The surface of the AMMECR1 domain-containing protein that this binder covers has three distinct parts. One is a patch of strands, greasy around Phe48, Cys60, Leu135 and Leu137 but edged with exposed backbone. Beside it runs a proline-rich loop, Pro86 to Pro90, next to Arg84. The third is a helical area around Val140, Tyr144, Gln154 and Leu157, with Lys158 close by. Charge is scattered around the rim, with Glu25, Arg28, Glu76 and Arg84 all within reach. The structures here were computed, and so was every effect described: each comes from a structure prediction model's score of the interface, and no experiment has confirmed any of them.

Target sequence: MTTTELSTSSQKLILDIARTSIKAEMDRSTSVSFDIDDPVLLSCCGVFISLYKQGQLRGCIGRITSDQPLYKLVSEMAVAAAIRDPRFPPVRADEIGDLEIELSVLAPLEPVVDIDEIEIGRHGLYITQGKQSGLLLPQVAVTYHLNRLSFLAQTCLKADLPADAWKSEQTKIYRFSAEVFSEHK

The binder was a minibinder of three helices and a C-terminal loop. The starting design served as the first template, and a variant replaced it only when predicted to bind better.

Starting binder sequence: QNYRKKFKSREEAEAYQEKRRERYKKAKKEVEKAAKKTGDEEAARLQPLSLPSLDPETGEYSI

The predicted pose of the binder on its target:
Amino acid sequence: MTTTELSTSSQKLILDIARTSIKAEMDRSTSVSFDIDDPVLLSCCGVFISLYKQGQLRGCIGRITSDQPLYKLVSEMAVAAAIRDPRFPPVRADEIGDLEIELSVLAPLEPVVDIDEIEIGRHGLYITQGKQSGLLLPQVAVTYHLNRLSFLAQTCLKADLPADAWKSEQTKIYRFSAEVFSEHK
Amino acid sequence: QNYRKKFKSREEAEAYQEKRRERYKKAKKEVEKAAKKTGDEEAARLQPLSLPSLDPETGEYSI
Repeated sequence: MTTTELSTSSQKLILDIARTSIKAEMDRSTSVSFDIDDPVLLSCCGVFISLYKQGQLRGCIGRITSDQPLYKLVSEMAVAAAIRDPRFPPVRADEIGDLEIELSVLAPLEPVVDIDEIEIGRHGLYITQGKQSGLLLPQVAVTYHLNRLSFLAQTCLKADLPADAWKSEQTKIYRFSAEVFSEHK
Repeated sequence: QNYRKKFKSREEAEAYQEKRRERYKKAKKEVEKAAKKTGDEEAARLQPLSLPSLDPETGEYSI
């Protein structure tokens, strides 16, 4: 089994884990457990949880890599997306029924040596320099109509770096793909 | 949960996140003001992407 391919049943299960975790947080429960034997959900990879409300972003938090099983990271990041995204107030209990959950399960990061290796719509970018880092998911480039150069520039800004930092030898650039699925697809 | 182990209490964690929201609001206003000052329509369109993503206390990314 590849690291980023989830069956439809696995997708439904892990989306339910995300939703259950948000509901438990709203109920102020600290004891949520899952009995998982699906090998893909036990694998360690990065994930981002995107929450939408009436088609608009309501929160999106994640980690690029993980030393935890995927189902545990999804549970933690779903809660983070609901209550720790600084762009939004914490999700309220009365909003939960209006949320749509989308998961982005990340393939391993690959170093970029030549920017021609970046494919818009297929790859996300992760850019680091020293302690500064940031990323943009593959679907973001499509949504905002970015080309390769503007995608690099915007990812630099996301990392709190100058827009042209990707030209510097001190800047490390990585690409990754993501498997993206949501509750209503 | 690793997040809760970084703070001494729920109240401390919530206060930290409220300060993060305040800083983000301020940074967003500054980017919006700068885009309006230059009349740069592309910068205004891309403003949601231009703010930093890493929470240094938790290692979590917002995007």

The first variant changed tyrosine 3 to tryptophan. Tyr3, on the binder's first helix, lay against the target's Arg84. What this substitution does to binding, relative to the template, was predicted to be essentially nothing. Trp3 made only marginal contact with Arg84, so the larger aromatic ring probably found little extra surface to use. The template kept Tyr3.

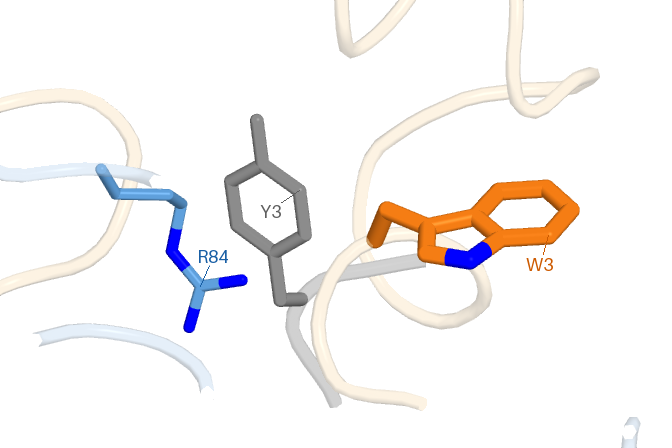
Tyrosine 3 to tryptophan beside the target's Arg84, with the old side chain in gray, the new one in orange and the target in blue. Each close-up shows one of several predicted models, with close polar atoms joined by dashes; the text goes by what most predictions agree on, which may be fewer bonds.

The next variant carried four substitutions: arginine 45 to glutamine, proline 48 to threonine, leucine 49 to aspartate and glutamate 60 to glutamine. On the third helix, Arg45 hydrogen-bonded to the backbone of the target's Tyr144, Pro48 rested on Tyr144, and Leu49 was buried among Val140, Tyr144 and Gln154. In the C-terminal loop, Glu60 formed a salt bridge with Arg84 and packed against Ile61 and Met77. With all four introduced, the interaction between binder and target was predicted to weaken. The model gave no reliable placement for the new side chains, so the loss cannot be divided among them, though a charged aspartate in a mostly greasy pocket is a plausible contributor. The template stood.

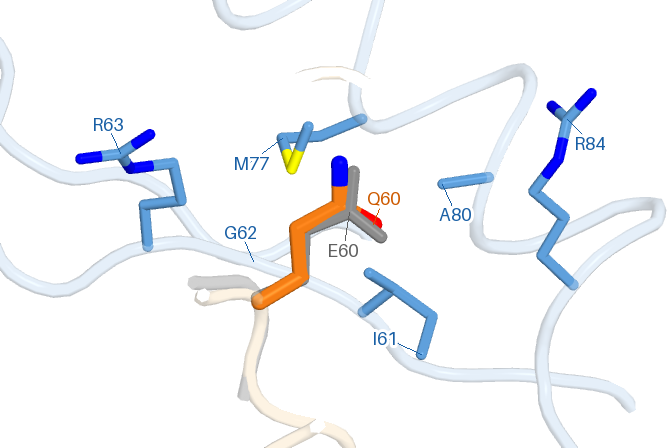
Glutamate 60 to glutamine, one of the four substitutions, near the target's Ile61, Gly62, Arg63, Met77, Ala80 and Arg84.

Tyrosine 61 to isoleucine came next. From the C-terminal loop, Tyr61 packed across Phe48, Ile64, Tyr126, Ser133, Gly134 and Leu135 of the target, paired backbone to backbone with Gly62, and hydrogen-bonded to Ser133. The variant was predicted to bind the target worse. Its interface was not modelled with confidence, but isoleucine has neither an aromatic ring nor a hydroxyl, and the loss of both probably mattered. Tyr61 was retained.

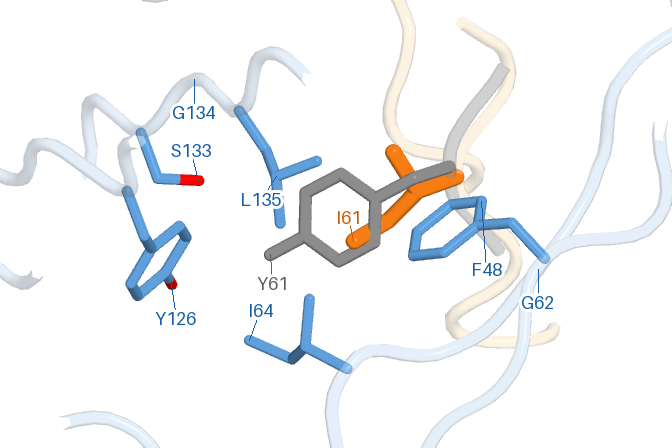
Tyrosine 61 to isoleucine against the target's Phe48, Gly62, Ile64, Tyr126, Ser133, Gly134 and Leu135.

Leucine 51 to glutamate altered the loop that follows the third helix, where the backbone of Leu51 hydrogen-bonded to the target's Lys158. With glutamate there, the complex was predicted to be much weaker. No trustworthy pose came with the result, so contacts cannot explain it; putting a negative charge in place of a greasy side chain may have been the trouble. The template was again unchanged.

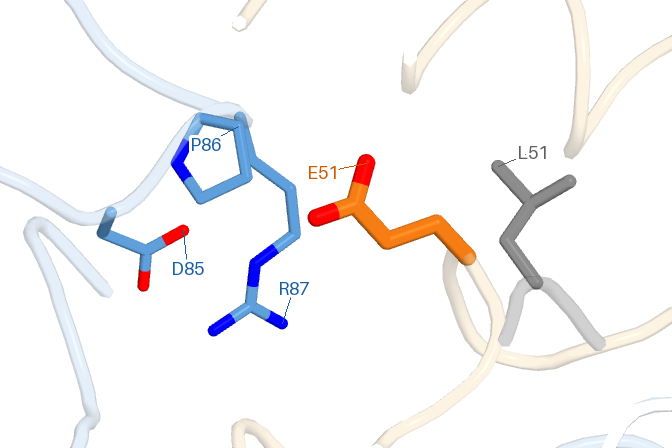
Leucine 51 to glutamate, with the target's Asp85, Pro86 and Arg87.

The following variant paired tyrosine 3 to tryptophan with isoleucine 63 to asparagine. Ile63, the binder's last residue, packed on Phe48, Cys60, Leu135 and Leu137 of the target, and its backbone bonded with Cys60 and Arg87. All told, this variant was predicted to bind the target more strongly. Asn63 kept the backbone pairing with Cys60 and some packing on Phe48 and Leu137, and its side chain gained a hydrogen bond to the backbone of Leu137. A polar side chain that can satisfy exposed strand backbone is a likely reason. Tryptophan 3 alone had been neutral, which points towards Asn63, but asparagine was not tested by itself. Both substitutions passed into the template.

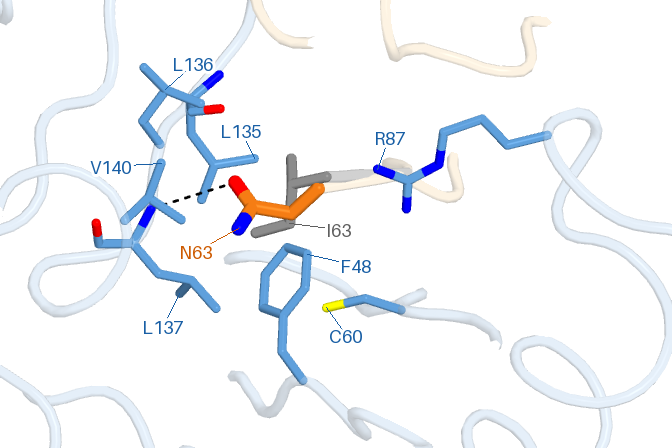
Isoleucine 63 to asparagine near the target's Phe48, Cys60, Arg87, Leu135, Leu136, Leu137 and Val140.

Serine 53 to glycine was tried next, in the same loop as Leu51. Ser53 was paired backbone to backbone with the target's Lys158. The glycine variant was predicted to engage the target more strongly than the template did. Gly53 kept that pairing and no new contact appeared at the position, so the contacts leave the gain unexplained; the smaller residue may simply have fitted more easily. Gly53 was carried forward.

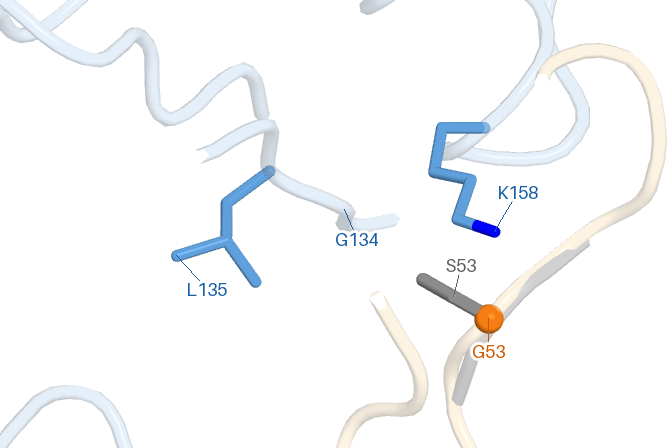
Serine 53 to glycine beside the target's Gly134, Leu135 and Lys158.

Glutamate 14 to histidine removed an acid from the second helix, where Glu14 formed a salt bridge with the target's Arg28. What this did to binding, relative to the template, was predicted to be a reduction. His14 held no steady contact, and although Trp3 now lay against Arg84, that did not make up the difference. Histidine carries no negative charge to offer an arginine, which probably accounts for the loss. Glu14 stayed.

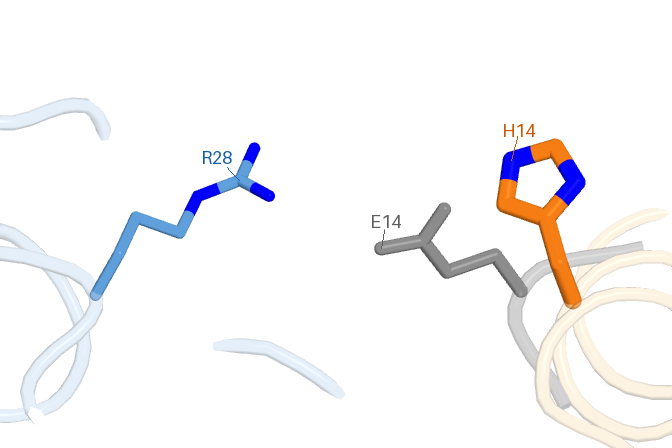
Glutamate 14 to histidine near the target's Arg28.

Leucine 51 to tyrosine revisited the loop position where glutamate had been tried. By this point Leu51 only grazed the target's Leu157 and Lys158. Once tyrosine was introduced, the interaction was predicted to strengthen. Tyr51 itself did little more than graze Lys158. Elsewhere, the binder's Asn2 came to rest on Glu76 and Arg20 hydrogen-bonded to the backbone of Arg84, while Leu46 lost its packing on Leu146 and Pro48 its packing on Tyr144. These mixed shifts do not clearly explain the gain. Tyr51 joined the template.

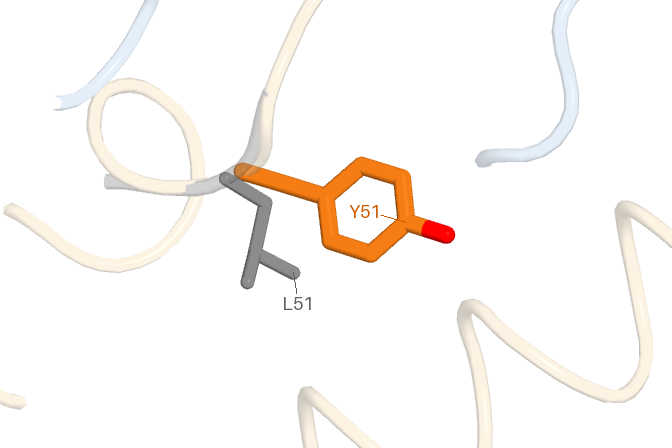
Leucine 51 to tyrosine, at a spot where no target residue lies close enough to be drawn.

Glutamate 60 to glutamine, earlier one of four changes, was now made alone. Glu60 still bridged to the target's Arg84 and packed on Ile61 and Met77. The variant was predicted to bind the target worse. Gln60 kept the packing but lost the salt bridge, so the missing negative charge is the likely cause. The template kept Glu60.

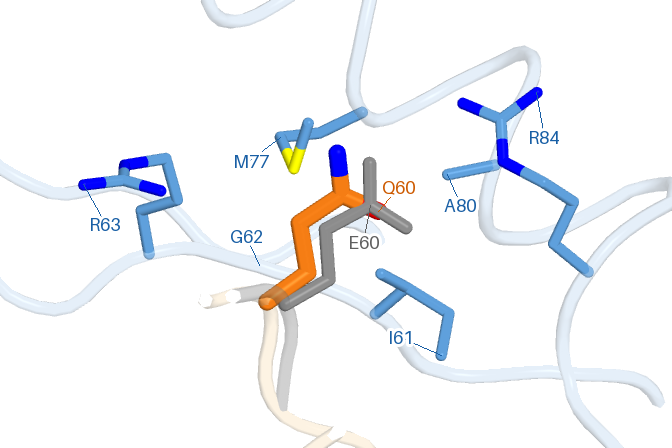
Glutamate 60 to glutamine, as a single substitution, near the target's Ile61, Gly62, Arg63, Met77, Ala80 and Arg84.

Another set of four followed: asparagine 2 to serine, alanine 13 to methionine, threonine 38 to serine and threonine 58 to leucine. Asn2, near the start of the first helix, rested on the target's Glu76. Ala13 and Thr38, both on the second helix, had no steady contact, and Thr58, in the C-terminal loop, bonded through its backbone to Arg63. With all four in place, the complex was predicted to be tighter. Ser2 now hydrogen-bonded to Glu76, while Met13 and Leu58 both packed on Arg84, and Leu58 kept the backbone bond to Arg63. Added greasy surface along the arginine side chain may have helped, but the four were not separated. All entered the template.

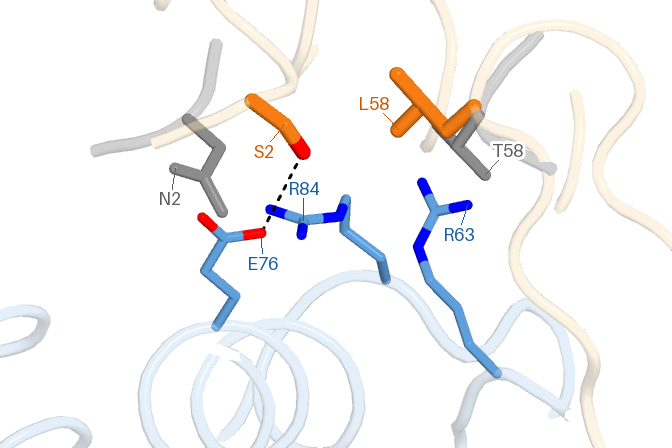
Asparagine 2 to serine and threonine 58 to leucine near the target's Arg63, Glu76 and Arg84, with the old binder laid onto the new pose.

Serine 2 to lysine and glycine 53 to leucine were then combined. Ser2 hydrogen-bonded to the target's Glu76, and Gly53 held its backbone pairing with Lys158. All told, the variant was predicted to bind the target much more weakly. Lys2 sat near the like-charged Arg63, and Leu53 packed on Arg87 but lost the pairing with Lys158. Either change could have contributed, through repulsion at one site or bulk at the other. Neither was kept.

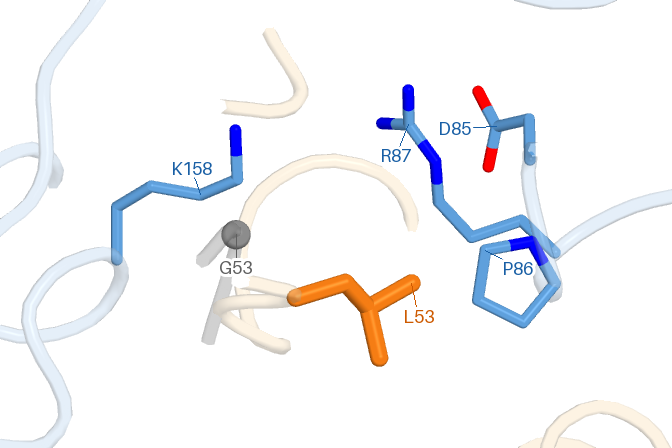
Glycine 53 to leucine near the target's Asp85, Pro86, Arg87 and Lys158.

Leucine 49 to glutamine tested the third helix, where Leu49 packed among Val140, Tyr144 and Gln154 of the target. The variant was predicted to engage the target far less strongly than the template did. Gln49 had no steady contact, and Arg45 lost its hydrogen bond to the backbone of Tyr144. A polar side chain was probably a poor substitute for leucine in this pocket. Leu49 remained.

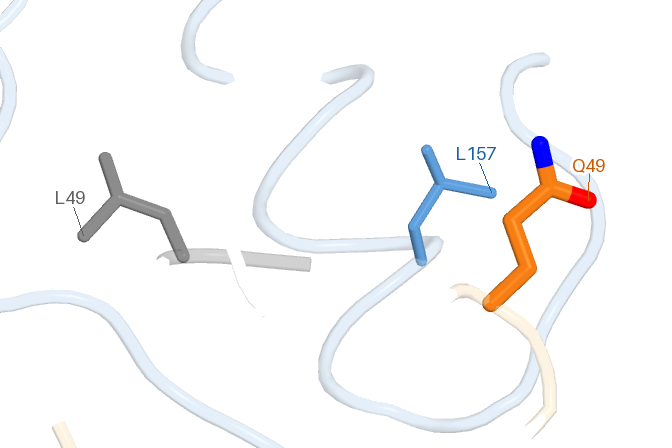
Leucine 49 to glutamine near the target's Leu157, with the old binder laid onto the new pose.

The next variant joined serine 38 to threonine, glycine 53 to serine, leucine 58 to threonine and asparagine 63 to valine. Ser38 touched nothing steadily, Gly53 paired with the target's Lys158, Leu58 packed on Arg84, and Asn63 bonded to the backbone of Leu137. What these did together, relative to the template, was predicted to be a large reduction in binding. Ser53 gained contacts with Lys158 and Val63 packed more widely, on Phe48, Cys60, Leu135 and Leu137. Against that, the side-chain bond to Leu137 and the packing on Arg84 disappeared, which may explain the loss, though no single change can be blamed. The template was left as it was.

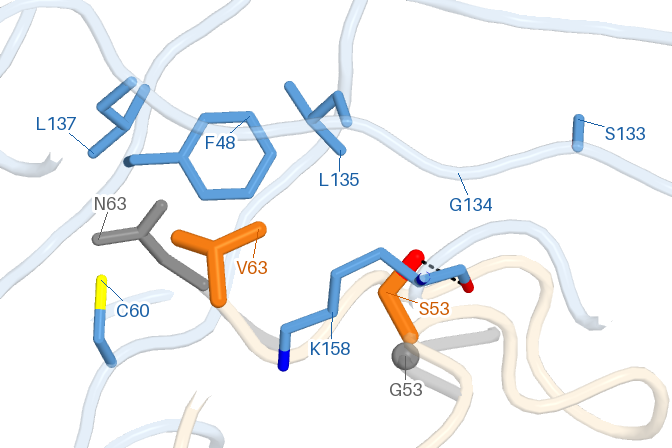
Asparagine 63 to valine and glycine 53 to serine near the target's Phe48, Cys60, Ser133, Gly134, Leu135, Leu137 and Lys158.

Serine 62 to alanine changed the residue between Tyr61 and Asn63. Ser62 made only light contact with several target residues, among them Cys60, Asp85 and Arg87. With alanine there, the interaction was predicted to persist essentially unaltered. Ala62 brushed much the same surface, so the lost hydroxyl was probably doing little. The template retained serine.

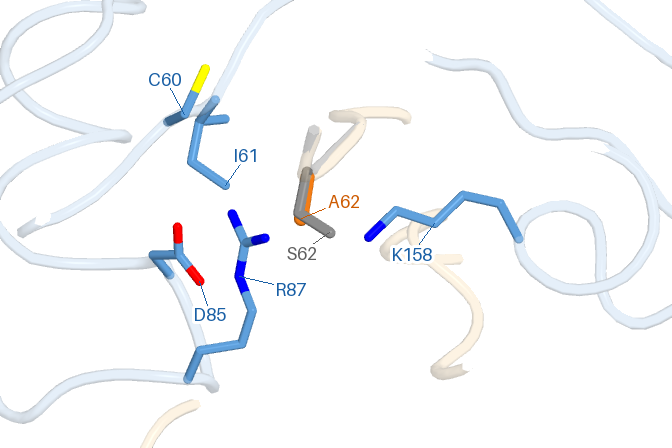
Serine 62 to alanine near the target's Cys60, Ile61, Asp85, Arg87 and Lys158.

Tyrosine 61 to aspartate returned to the aromatic anchor, which now hydrogen-bonded to both Tyr126 and Ser133 of the target besides its broad packing and its backbone pairing with Gly62. The variant was predicted to bind the target far worse. The model could not place the new interface with confidence, but a small, charged side chain cannot replace an aromatic ring on this patch. Tyr61 was kept.

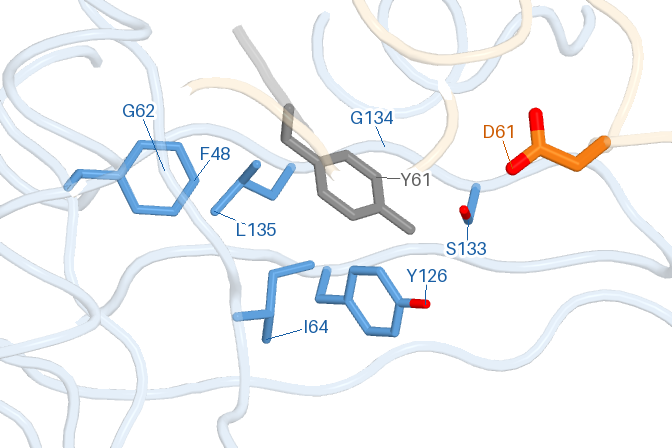
Tyrosine 61 to aspartate near the target's Phe48, Gly62, Ile64, Tyr126, Ser133, Gly134 and Leu135, with the variant laid onto the earlier design's pose.

The best design overall was therefore the template that had gained Ser2, Trp3, Met13, Ser38, Tyr51, Gly53, Leu58 and Asn63. It was predicted to bind far better than the starting design.

Final binder sequence: QSWRKKFKSREEMEAYQEKRRERYKKAKKEVEKAAKKSGDEEAARLQPLSYPGLDPELGEYSN

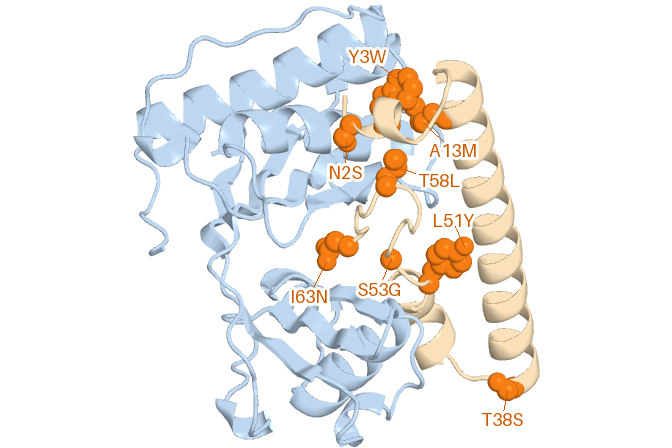
The whole final complex, with the target in pale blue, the binder in pale orange and the side chains that differ from the start as orange spheres.

For this target, the predictions favor a binder anchored at two places. Position 61 should be tyrosine, which offers the strands both a ring and a hydroxyl; isoleucine and aspartate both fell short. Position 49 should be greasy, since leucine fills the pocket around Val140 and Tyr144 and glutamine alone was costly. Around these, acids belong at 14 and 60, facing the target's Arg28 and Arg84. At the C-terminus, asparagine 63 looks better than isoleucine or valine, although it was always tested alongside other changes. Position 53 seems to want glycine, with the evidence against leucine and a return to serine coming only from combinations. Position 51 favored tyrosine over leucine and did badly with glutamate, for reasons the contacts do not settle. Methionine 13 and leucine 58 offer useful greasy cover for Arg84, but their separate worth is unknown. Positions 3 and 62 appear tolerant of the changes tried. The things to avoid are polar or charged side chains in the leucine 49 pocket, loss of the acids facing the arginines and, more tentatively, a lysine at position 2 near Arg63.